# A nanobody against a bacterial NIPSNAP domain

The binder covers a surface of this bacterial NIPSNAP domain-containing protein where exposed β-strands lie beside short helices. The strands offer backbone groups for hydrogen bonding, and the helices contribute a largely nonpolar patch. The effects described here, structures and outcomes alike, are plausible but untested predictions of a structural model.

Target sequence: MKTYELRTYWLSTPEAAQAYVDTHWPRHIPSLSKFGITTRGIWLAAATEYDPSNRVVALVSYADGIDPAAASADFMGSADFREDMAGFSPADILRVEAVALEPAAASPLA

Starting nanobody: QVQLVESVGGLVQPGDSLRLSCAASGPTFFILSMAWFRQVPGKEREFVSHIYLWDETHYADSVEGRFTISRDSAKRTVYLQMNTLAPEDTAAYYCAASNEKPDRYYRPESYDSWGQGTLVTVSS

Predicted complex (target, then binder):
Amino acid sequence: MKTYELRTYWLSTPEAAQAYVDTHWPRHIPSLSKFGITTRGIWLAAATEYDPSNRVVALVSYADGIDPAAASADFMGSADFREDMAGFSPADILRVEAVALEPAAASPLA
Amino acid sequence: QVQLVESVGGLVQPGDSLRLSCAASGPTFFILSMAWFRQVPGKEREFVSHIYLWDETHYADSVEGRFTISRDSAKRTVYLQMNTLAPEDTAAYYCAASNEKPDRYYRPESYDSWGQGTLVTVSS
Repeated sequence: MKTYELRTYWLSTPEAAQAYVDTHWPRHIPSLSKFGITTRGIWLAAATEYDPSNRVVALVSYADGIDPAAASADFMGSADFREDMAGFSPADILRVEAVALEPAAASPLA
Repeated sequence: QVQLVESVGGLVQPGDSLRLSCAASGPTFFILSMAWFRQVPGKEREFVSHIYLWDETHYADSVEGRFTISRDSAKRTVYLQMNTLAPEDTAAYYCAASNEKPDRYYRPESYDSWGQGTLVTVSS
């Protein structure tokens, strides 16, 4: 059974969020796959009057038998990660949250 | 919950060096920043050093040039290399972590996870 993880990234500006979604996440997709991490979706969250923050949301899954914490740590320490993020300022990532998810029986993703 | 465990500290002489480590476990993906603080009994926790994404670092004036923070992301471990130790460096040292970019003052309130602390004593 795959473990899923919904990640939310808060970015400093709309331009940073757009670049993260359009440039850097596409680079992450093949890189993450090398670590047993499959990208299921990438979204730019809509900013509203009540929540004007610039957010990117990603859904990933971890292959069976993979420790999610170890796989993510290995990726973040890799040359692939650094190359993926070339041209992006770390100062533009303000906050990250993630929620571990188990698929419900009726879920199309299992 | 991110869990942080500091290495054992020690008793050293003035001028000595000591290296502390802090191992993180749990959902460490959240961790954008890690920091070291220190505390003398009866005083507030004092910022020592900080490391952020892509290994950006910052140091308190009192330790800059003597202390070095570094990180091994694969081991989920942050280190504090303390050189040229003096009696005024005697304190309990705490590792801290946050899923947010800290403010420019590096206040303890900006960090949501803390280790239990480890004692470093520099004899006089």

Residues are numbered sequentially along each chain, not by an antibody scheme. At the start, the binder's CDR1 reaches from target S72 to the strand around V96, CDR2 covers target F81, M85, P90 and I93, and CDR3 runs along target L94 to V96. Every mutation is in the binder, and each mutant is compared with the parent, the best design so far.

## Around the three loops

The triple mutation W54E, S98G, E100Q is predicted to diminish binding greatly. In the parent, W54 of CDR2 lies against target F81, M85, P90 and I93. In CDR3, E100 forms a salt bridge with target R95, while S98 has no stable contact. The mutant cannot be placed reliably on the target. Putting a carboxylate in a nonpolar patch is a plausible cause, but the three effects cannot be separated.

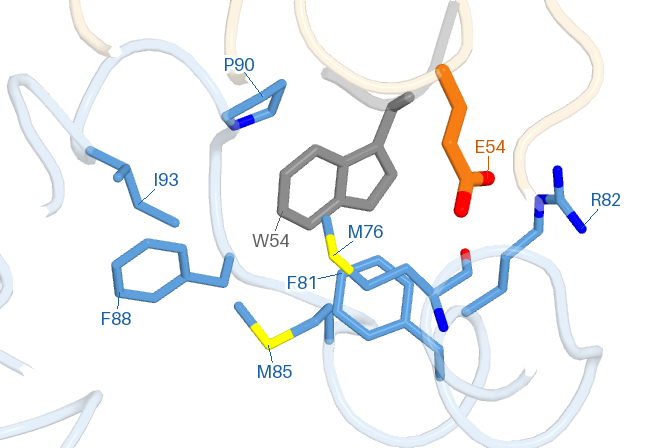
W54E laid onto the parent's pose near target F81, M85, P90 and I93, with the old side chain gray, the new one orange and target residues blue. Dashes in these pictures mark polar contacts in a single prediction; the discussion ignores those that don't recur across predictions.

G26A leaves predicted affinity essentially unchanged. This CDR1 glycine only grazes target A69, and alanine makes no lasting contact, so the position appears peripheral. The parent is retained.

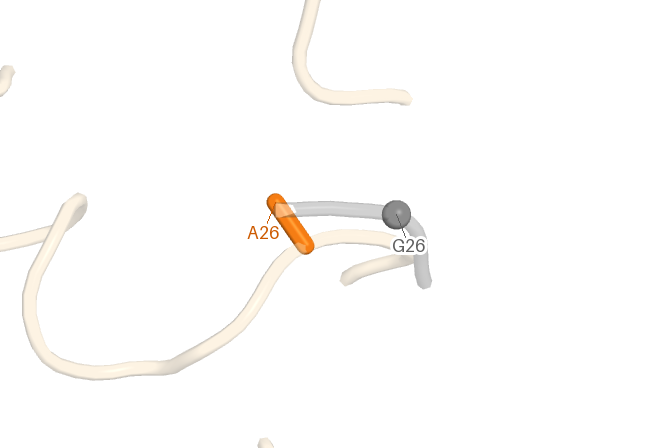
G26A, with no target residue near enough to draw.

With F29D, L32W and Y52M together, predicted affinity is far lower. In CDR1 of the parent, F29 rests on target S72 and L32 on target I93, R95 and V96. Y52 in CDR2 touches target P90 and hydrogen-bonds to the I93 backbone. The model finds no convincing pose for the mutant. The new charge, the added bulk or the lost hydroxyl could each contribute.

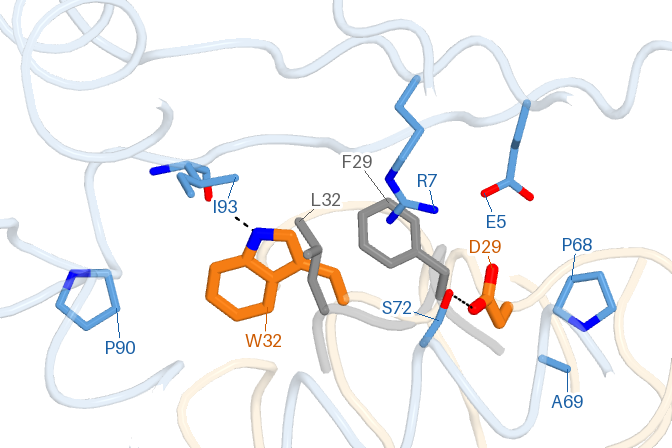
L32W and F29D near target E5, R7, S72, P90 and I93.

Y52W scores about level with the parent, which stays. Tryptophan trades the hydrogen bond to the backbone of target I93 for one to that of P90, and now leans on I93, while binder L32 loses touch with I93 and R95. Either aromatic hydrogen-bond donor seems to serve here.

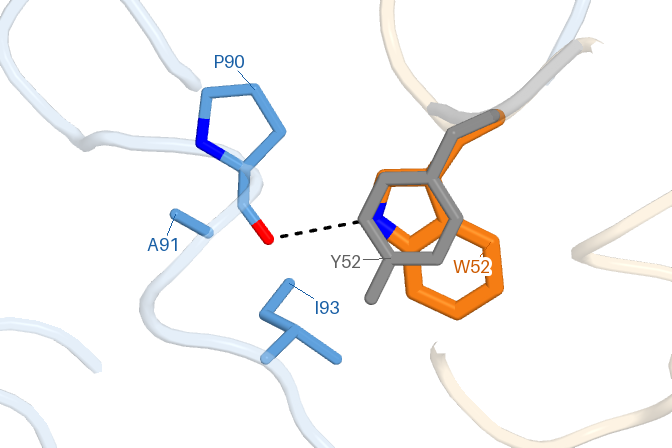
Y52W beside target P90, A91 and I93.

## The strand edge and the neighboring helical patch

N99L is predicted to weaken binding. N99 in CDR3 pairs backbone to backbone with target V96 and makes a further hydrogen bond to the V96 backbone, presumably through its side-chain amide. Leucine loses both and merely brushes target L94, R95 and V96. A strand edge presents polar groups that a hydrocarbon side chain cannot satisfy.

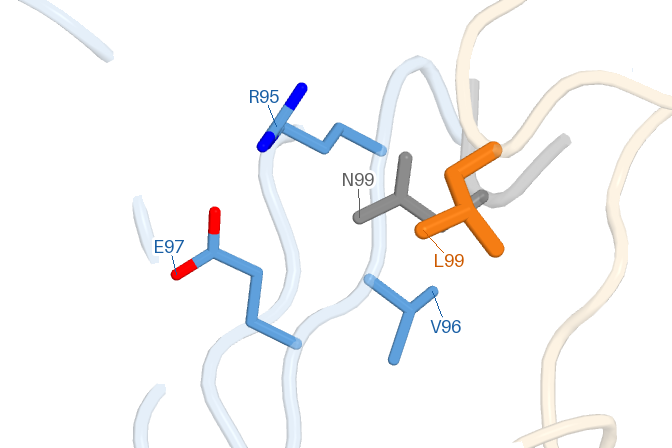
N99L beside target R95, V96 and E97.

W54F makes no appreciable difference to predicted binding and is not kept. Phenylalanine still covers target F81, M85 and P90, giving up I93. A smaller aromatic ring appears sufficient for this patch.

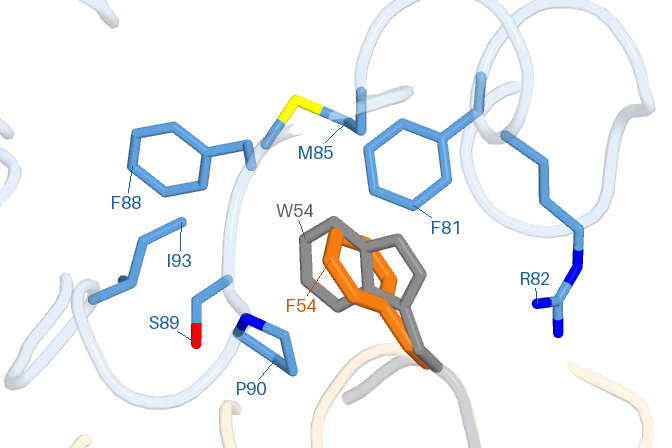
W54F among target F81, M85, P90 and I93.

N99G is inferior to the parent by the score. Glycine preserves the backbone pairing with target V96 but loses the additional hydrogen bond. This suggests that the asparagine side chain matters in its own right, although glycine's flexibility may also carry a cost.

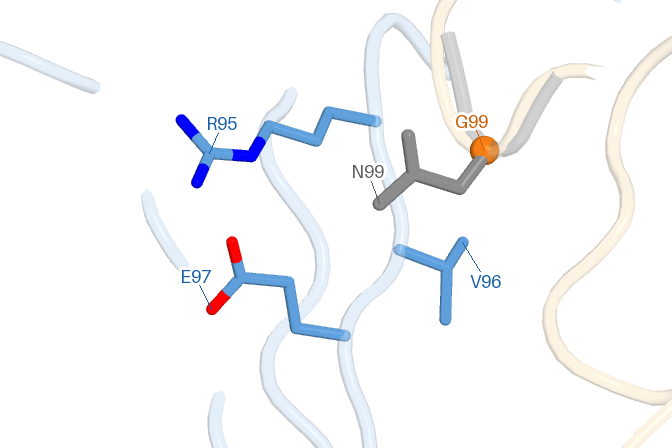
N99G next to target R95, V96 and E97.

For N99Y, predicted affinity is lower. Tyrosine has only glancing contact with target R95 and V96, and the hydrogen bonds disappear. Its hydroxyl probably sits too far from the main chain to stand in for the amide.

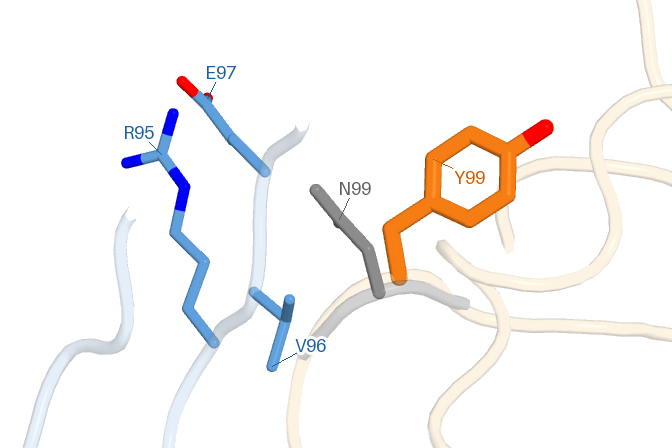
N99Y alongside target R95, V96 and E97.

L53Y is predicted to strengthen binding. Leucine at this CDR2 position touches target P90 and I93, whereas tyrosine lies against F81 and P90 and hydrogen-bonds to the P90 backbone. Binder W54 and K101 both gain contact with target A91, although F30 loses target A98 and L32 loses R95 and V96. Tyrosine likely suits the site because its ring covers nonpolar surface while its hydroxyl can reach a backbone carbonyl. This mutant becomes the parent.

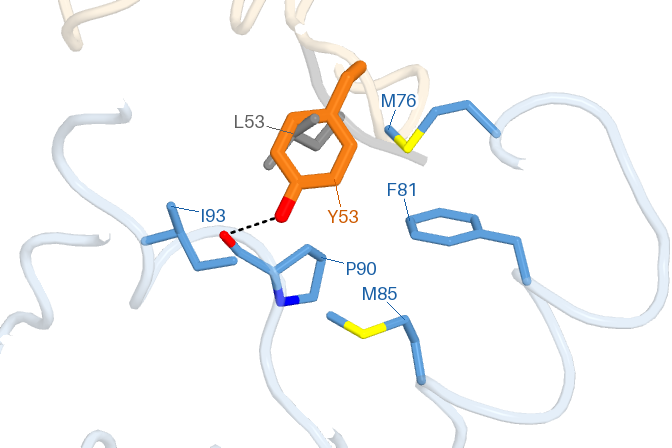
L53Y among target M76, F81, M85, P90 and I93.

On the new parent, N99Q is predicted to diminish binding. Glutamine keeps the backbone pairing with target V96, but loses the extra hydrogen bond and the close packing. It carries the same amide one methylene farther out, so reach seems to matter as much as chemistry.

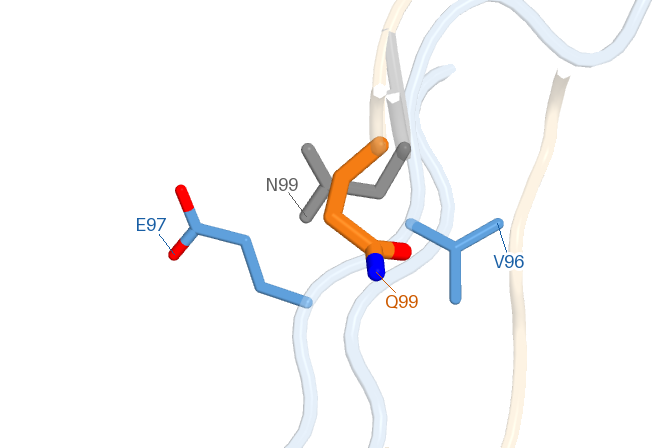
N99Q near target V96 and E97.

## The rim and the center of the site

F29T is superior by the score. In the current parent, F29 spreads across target E5, R7, S72, V96 and A98. Threonine hydrogen-bonds to E5 and nestles against E5, P68 and S72, and framework S73 of the binder gains a hydrogen bond to the backbone of target A73. A small hydroxyl side chain probably fits this partly charged corner better than a phenyl ring, and may let the framework settle against the helix. T29 is carried forward with Y53.

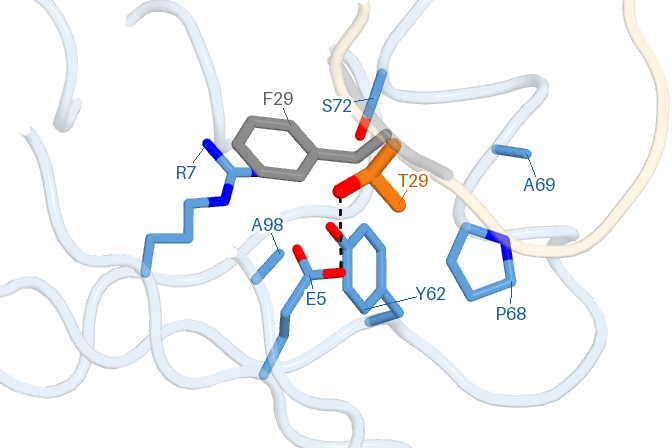
F29T near target E5, R7, P68 and S72.

E56L leaves predicted affinity about where it was, and the parent stands. The CDR2 glutamate has no steady partner, while leucine reaches target A91. Binder F30 gains target R7 and Y9, and L32 shifts from target I93 to R95, but Y53 loses target M76 and W54 loses A91. The gains and losses may simply cancel.

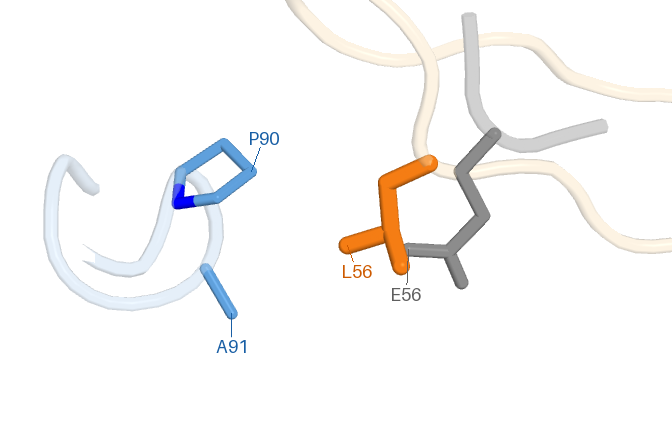
E56L beside target P90 and A91.

The combination L32Y, W54M, K101F is predicted to weaken binding severely. In the parent, L32 touches target I93, W54 covers target P90 and A91, and K101 in CDR3 pairs its backbone with target L94. No dependable pose emerges for the mutant. The new rings might crowd the area around target I93, but no single mutation can be blamed.

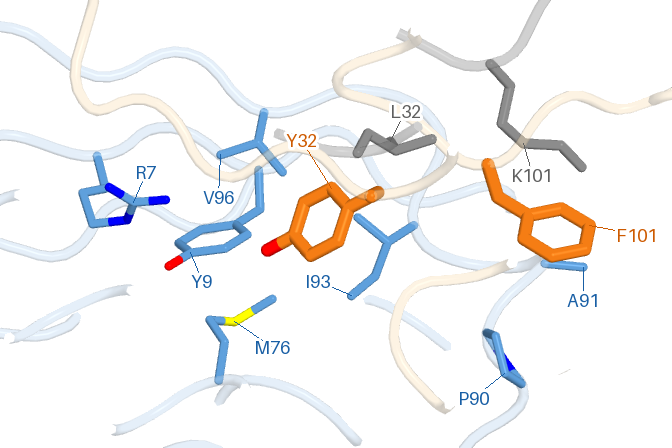
K101F and L32Y near target M76, P90, A91, I93 and V96.

D112A is neutral by the score and is left behind. Neither aspartate nor alanine at this CDR3 position engages the target consistently, which fits the lack of effect.

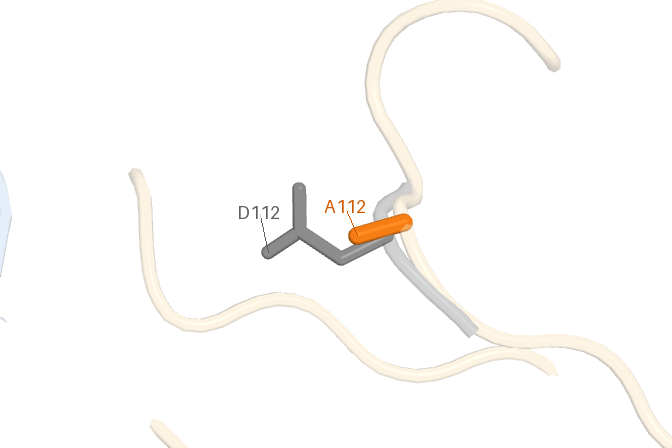
D112A, with no target residue within drawing range.

E100Q alone has no clear effect on predicted binding, so the parent is unchanged. Here E100 rests against target R95 without the salt bridge seen at the start. Glutamine does the same, though binder L32 loses target I93. The negative charge appears dispensable in this setting.

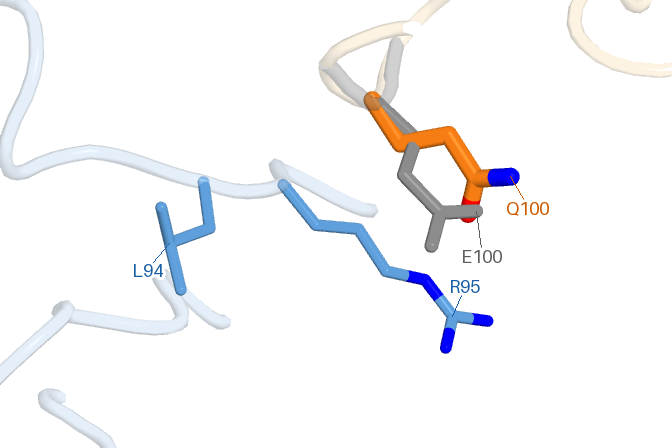
E100Q next to target L94 and R95.

## CDR2 and the contacts along the strand

With Y53L, D55E and H58Y, all in CDR2, predicted affinity is lower. Leucine returns to target P90 and I93, giving up M76, F81 and the hydrogen bond to P90. Binder S73 also loses its bond to target A73. Positions 55 and 58 have no stable contact before or after, so the reversal at 53 is the likeliest cause, consistent with the earlier L53Y result.

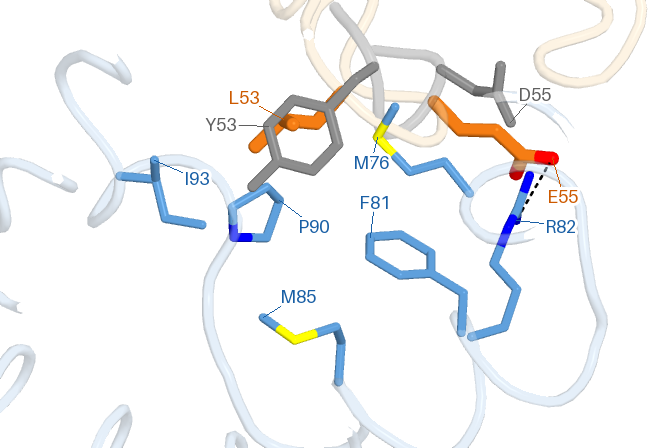
Y53L and D55E near target M76, F81, P90 and I93.

N99G, now on the parent carrying T29 and Y53, is predicted to weaken binding. Of its contacts with target V96, only the backbone pairing survives, and binder S73 loses its hydrogen bonds to target A73 and G77. E100 regains the salt bridge with target R95, which apparently does not compensate.

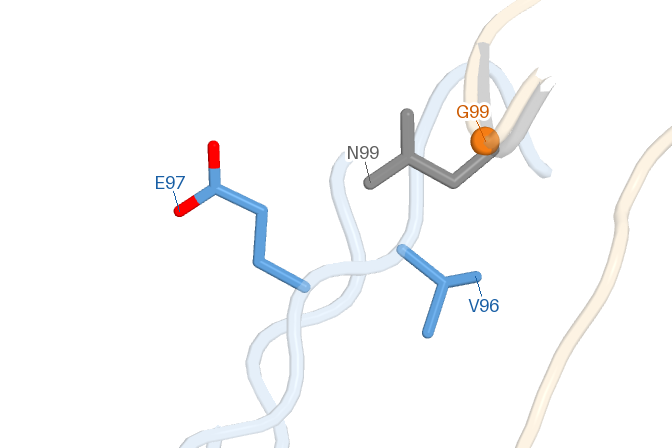
N99G beside target V96 and E97.

The mutant L32F, N99D, K101S is far inferior by the score. F32 touches target L94 as well as I93. S101 keeps the backbone pairing with L94 but loses the lysine's packing, and D99 loses the hydrogen bonds to target V96, hardly reaching it. Aspartate has asparagine's shape but no side-chain donor for a backbone carbonyl. That probably contributes, although the other mutations may share the cost.

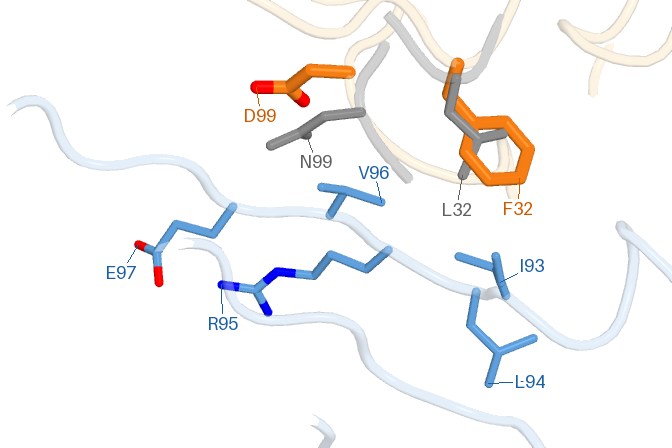
L32F and N99D along target I93, L94, R95, V96 and E97.

F30I, E100Q and K101L together are predicted to boost binding. I30 in CDR1 keeps the phenylalanine's contacts with target M76 and V96, and Q100 stays against target R95. L101 preserves the backbone pairing and packing with target L94 while adding A91 and I93, and binder L32 regains target R95 and V96. Leucine's wider nonpolar contact is an attractive explanation, especially as E100Q alone is neutral, but neither K101L nor F30I is tested separately. All three mutations are kept.

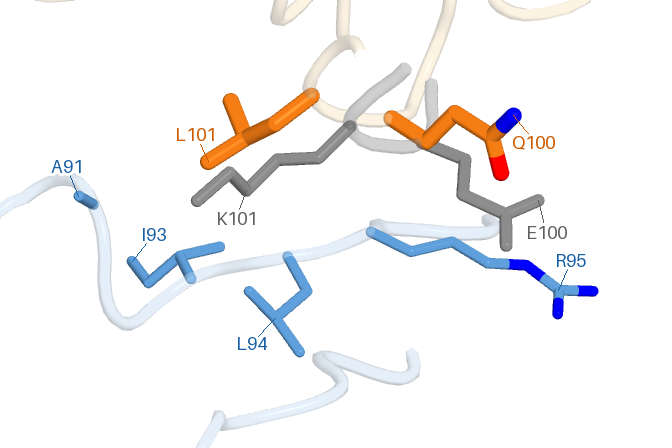
K101L and E100Q beside target A91, I93, L94 and R95.

## What the target asks of a binder

The best design carries F29T, F30I, L53Y, E100Q and K101L. It is far superior to the starting nanobody by the score, and its interface is modelled with confidence.

Final sequence: QVQLVESVGGLVQPGDSLRLSCAASGPTTIILSMAWFRQVPGKEREFVSHIYYWDETHYADSVEGRFTISRDSAKRTVYLQMNTLAPEDTAAYYCAASNQLPDRYYRPESYDSWGQGTLVTVSS

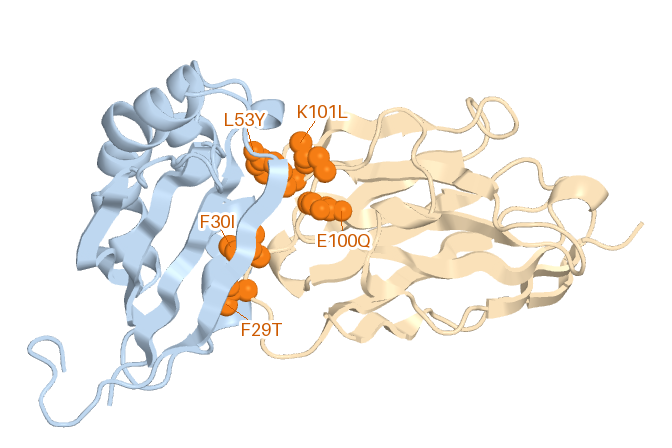
The whole final complex, with the target pale blue, the binder pale orange and side chains that differ from the start as orange spheres.

The predictions favor a CDR3 that pairs its backbone with target L94 and V96, with asparagine at binder position 99. Every replacement tried there loses the additional hydrogen bond to V96 and scores lower. Beside it, position 100 accepts glutamate or glutamine against target R95.

In CDR2, the model prefers tyrosine at 53, covering target M76, F81 and P90 and bonding to the P90 backbone. Positions 52 and 54 each tolerate the alternative aromatic residue tried. In CDR1, threonine at 29 supplies a small polar partner for target E5, while framework S73 and R76 meet the helix around target A73. Aliphatic side chains at 30, 32 and 101 line the target strand in the best design, though their individual contributions are unresolved.

The predictions argue against replacing N99 or giving up Y53. They also suggest caution with aromatic residues at 32 and with acids at 29 or 54, which appear only in combinations that fare very poorly. The changes tried at peripheral positions 26, 56 and 112 offer no predicted gain.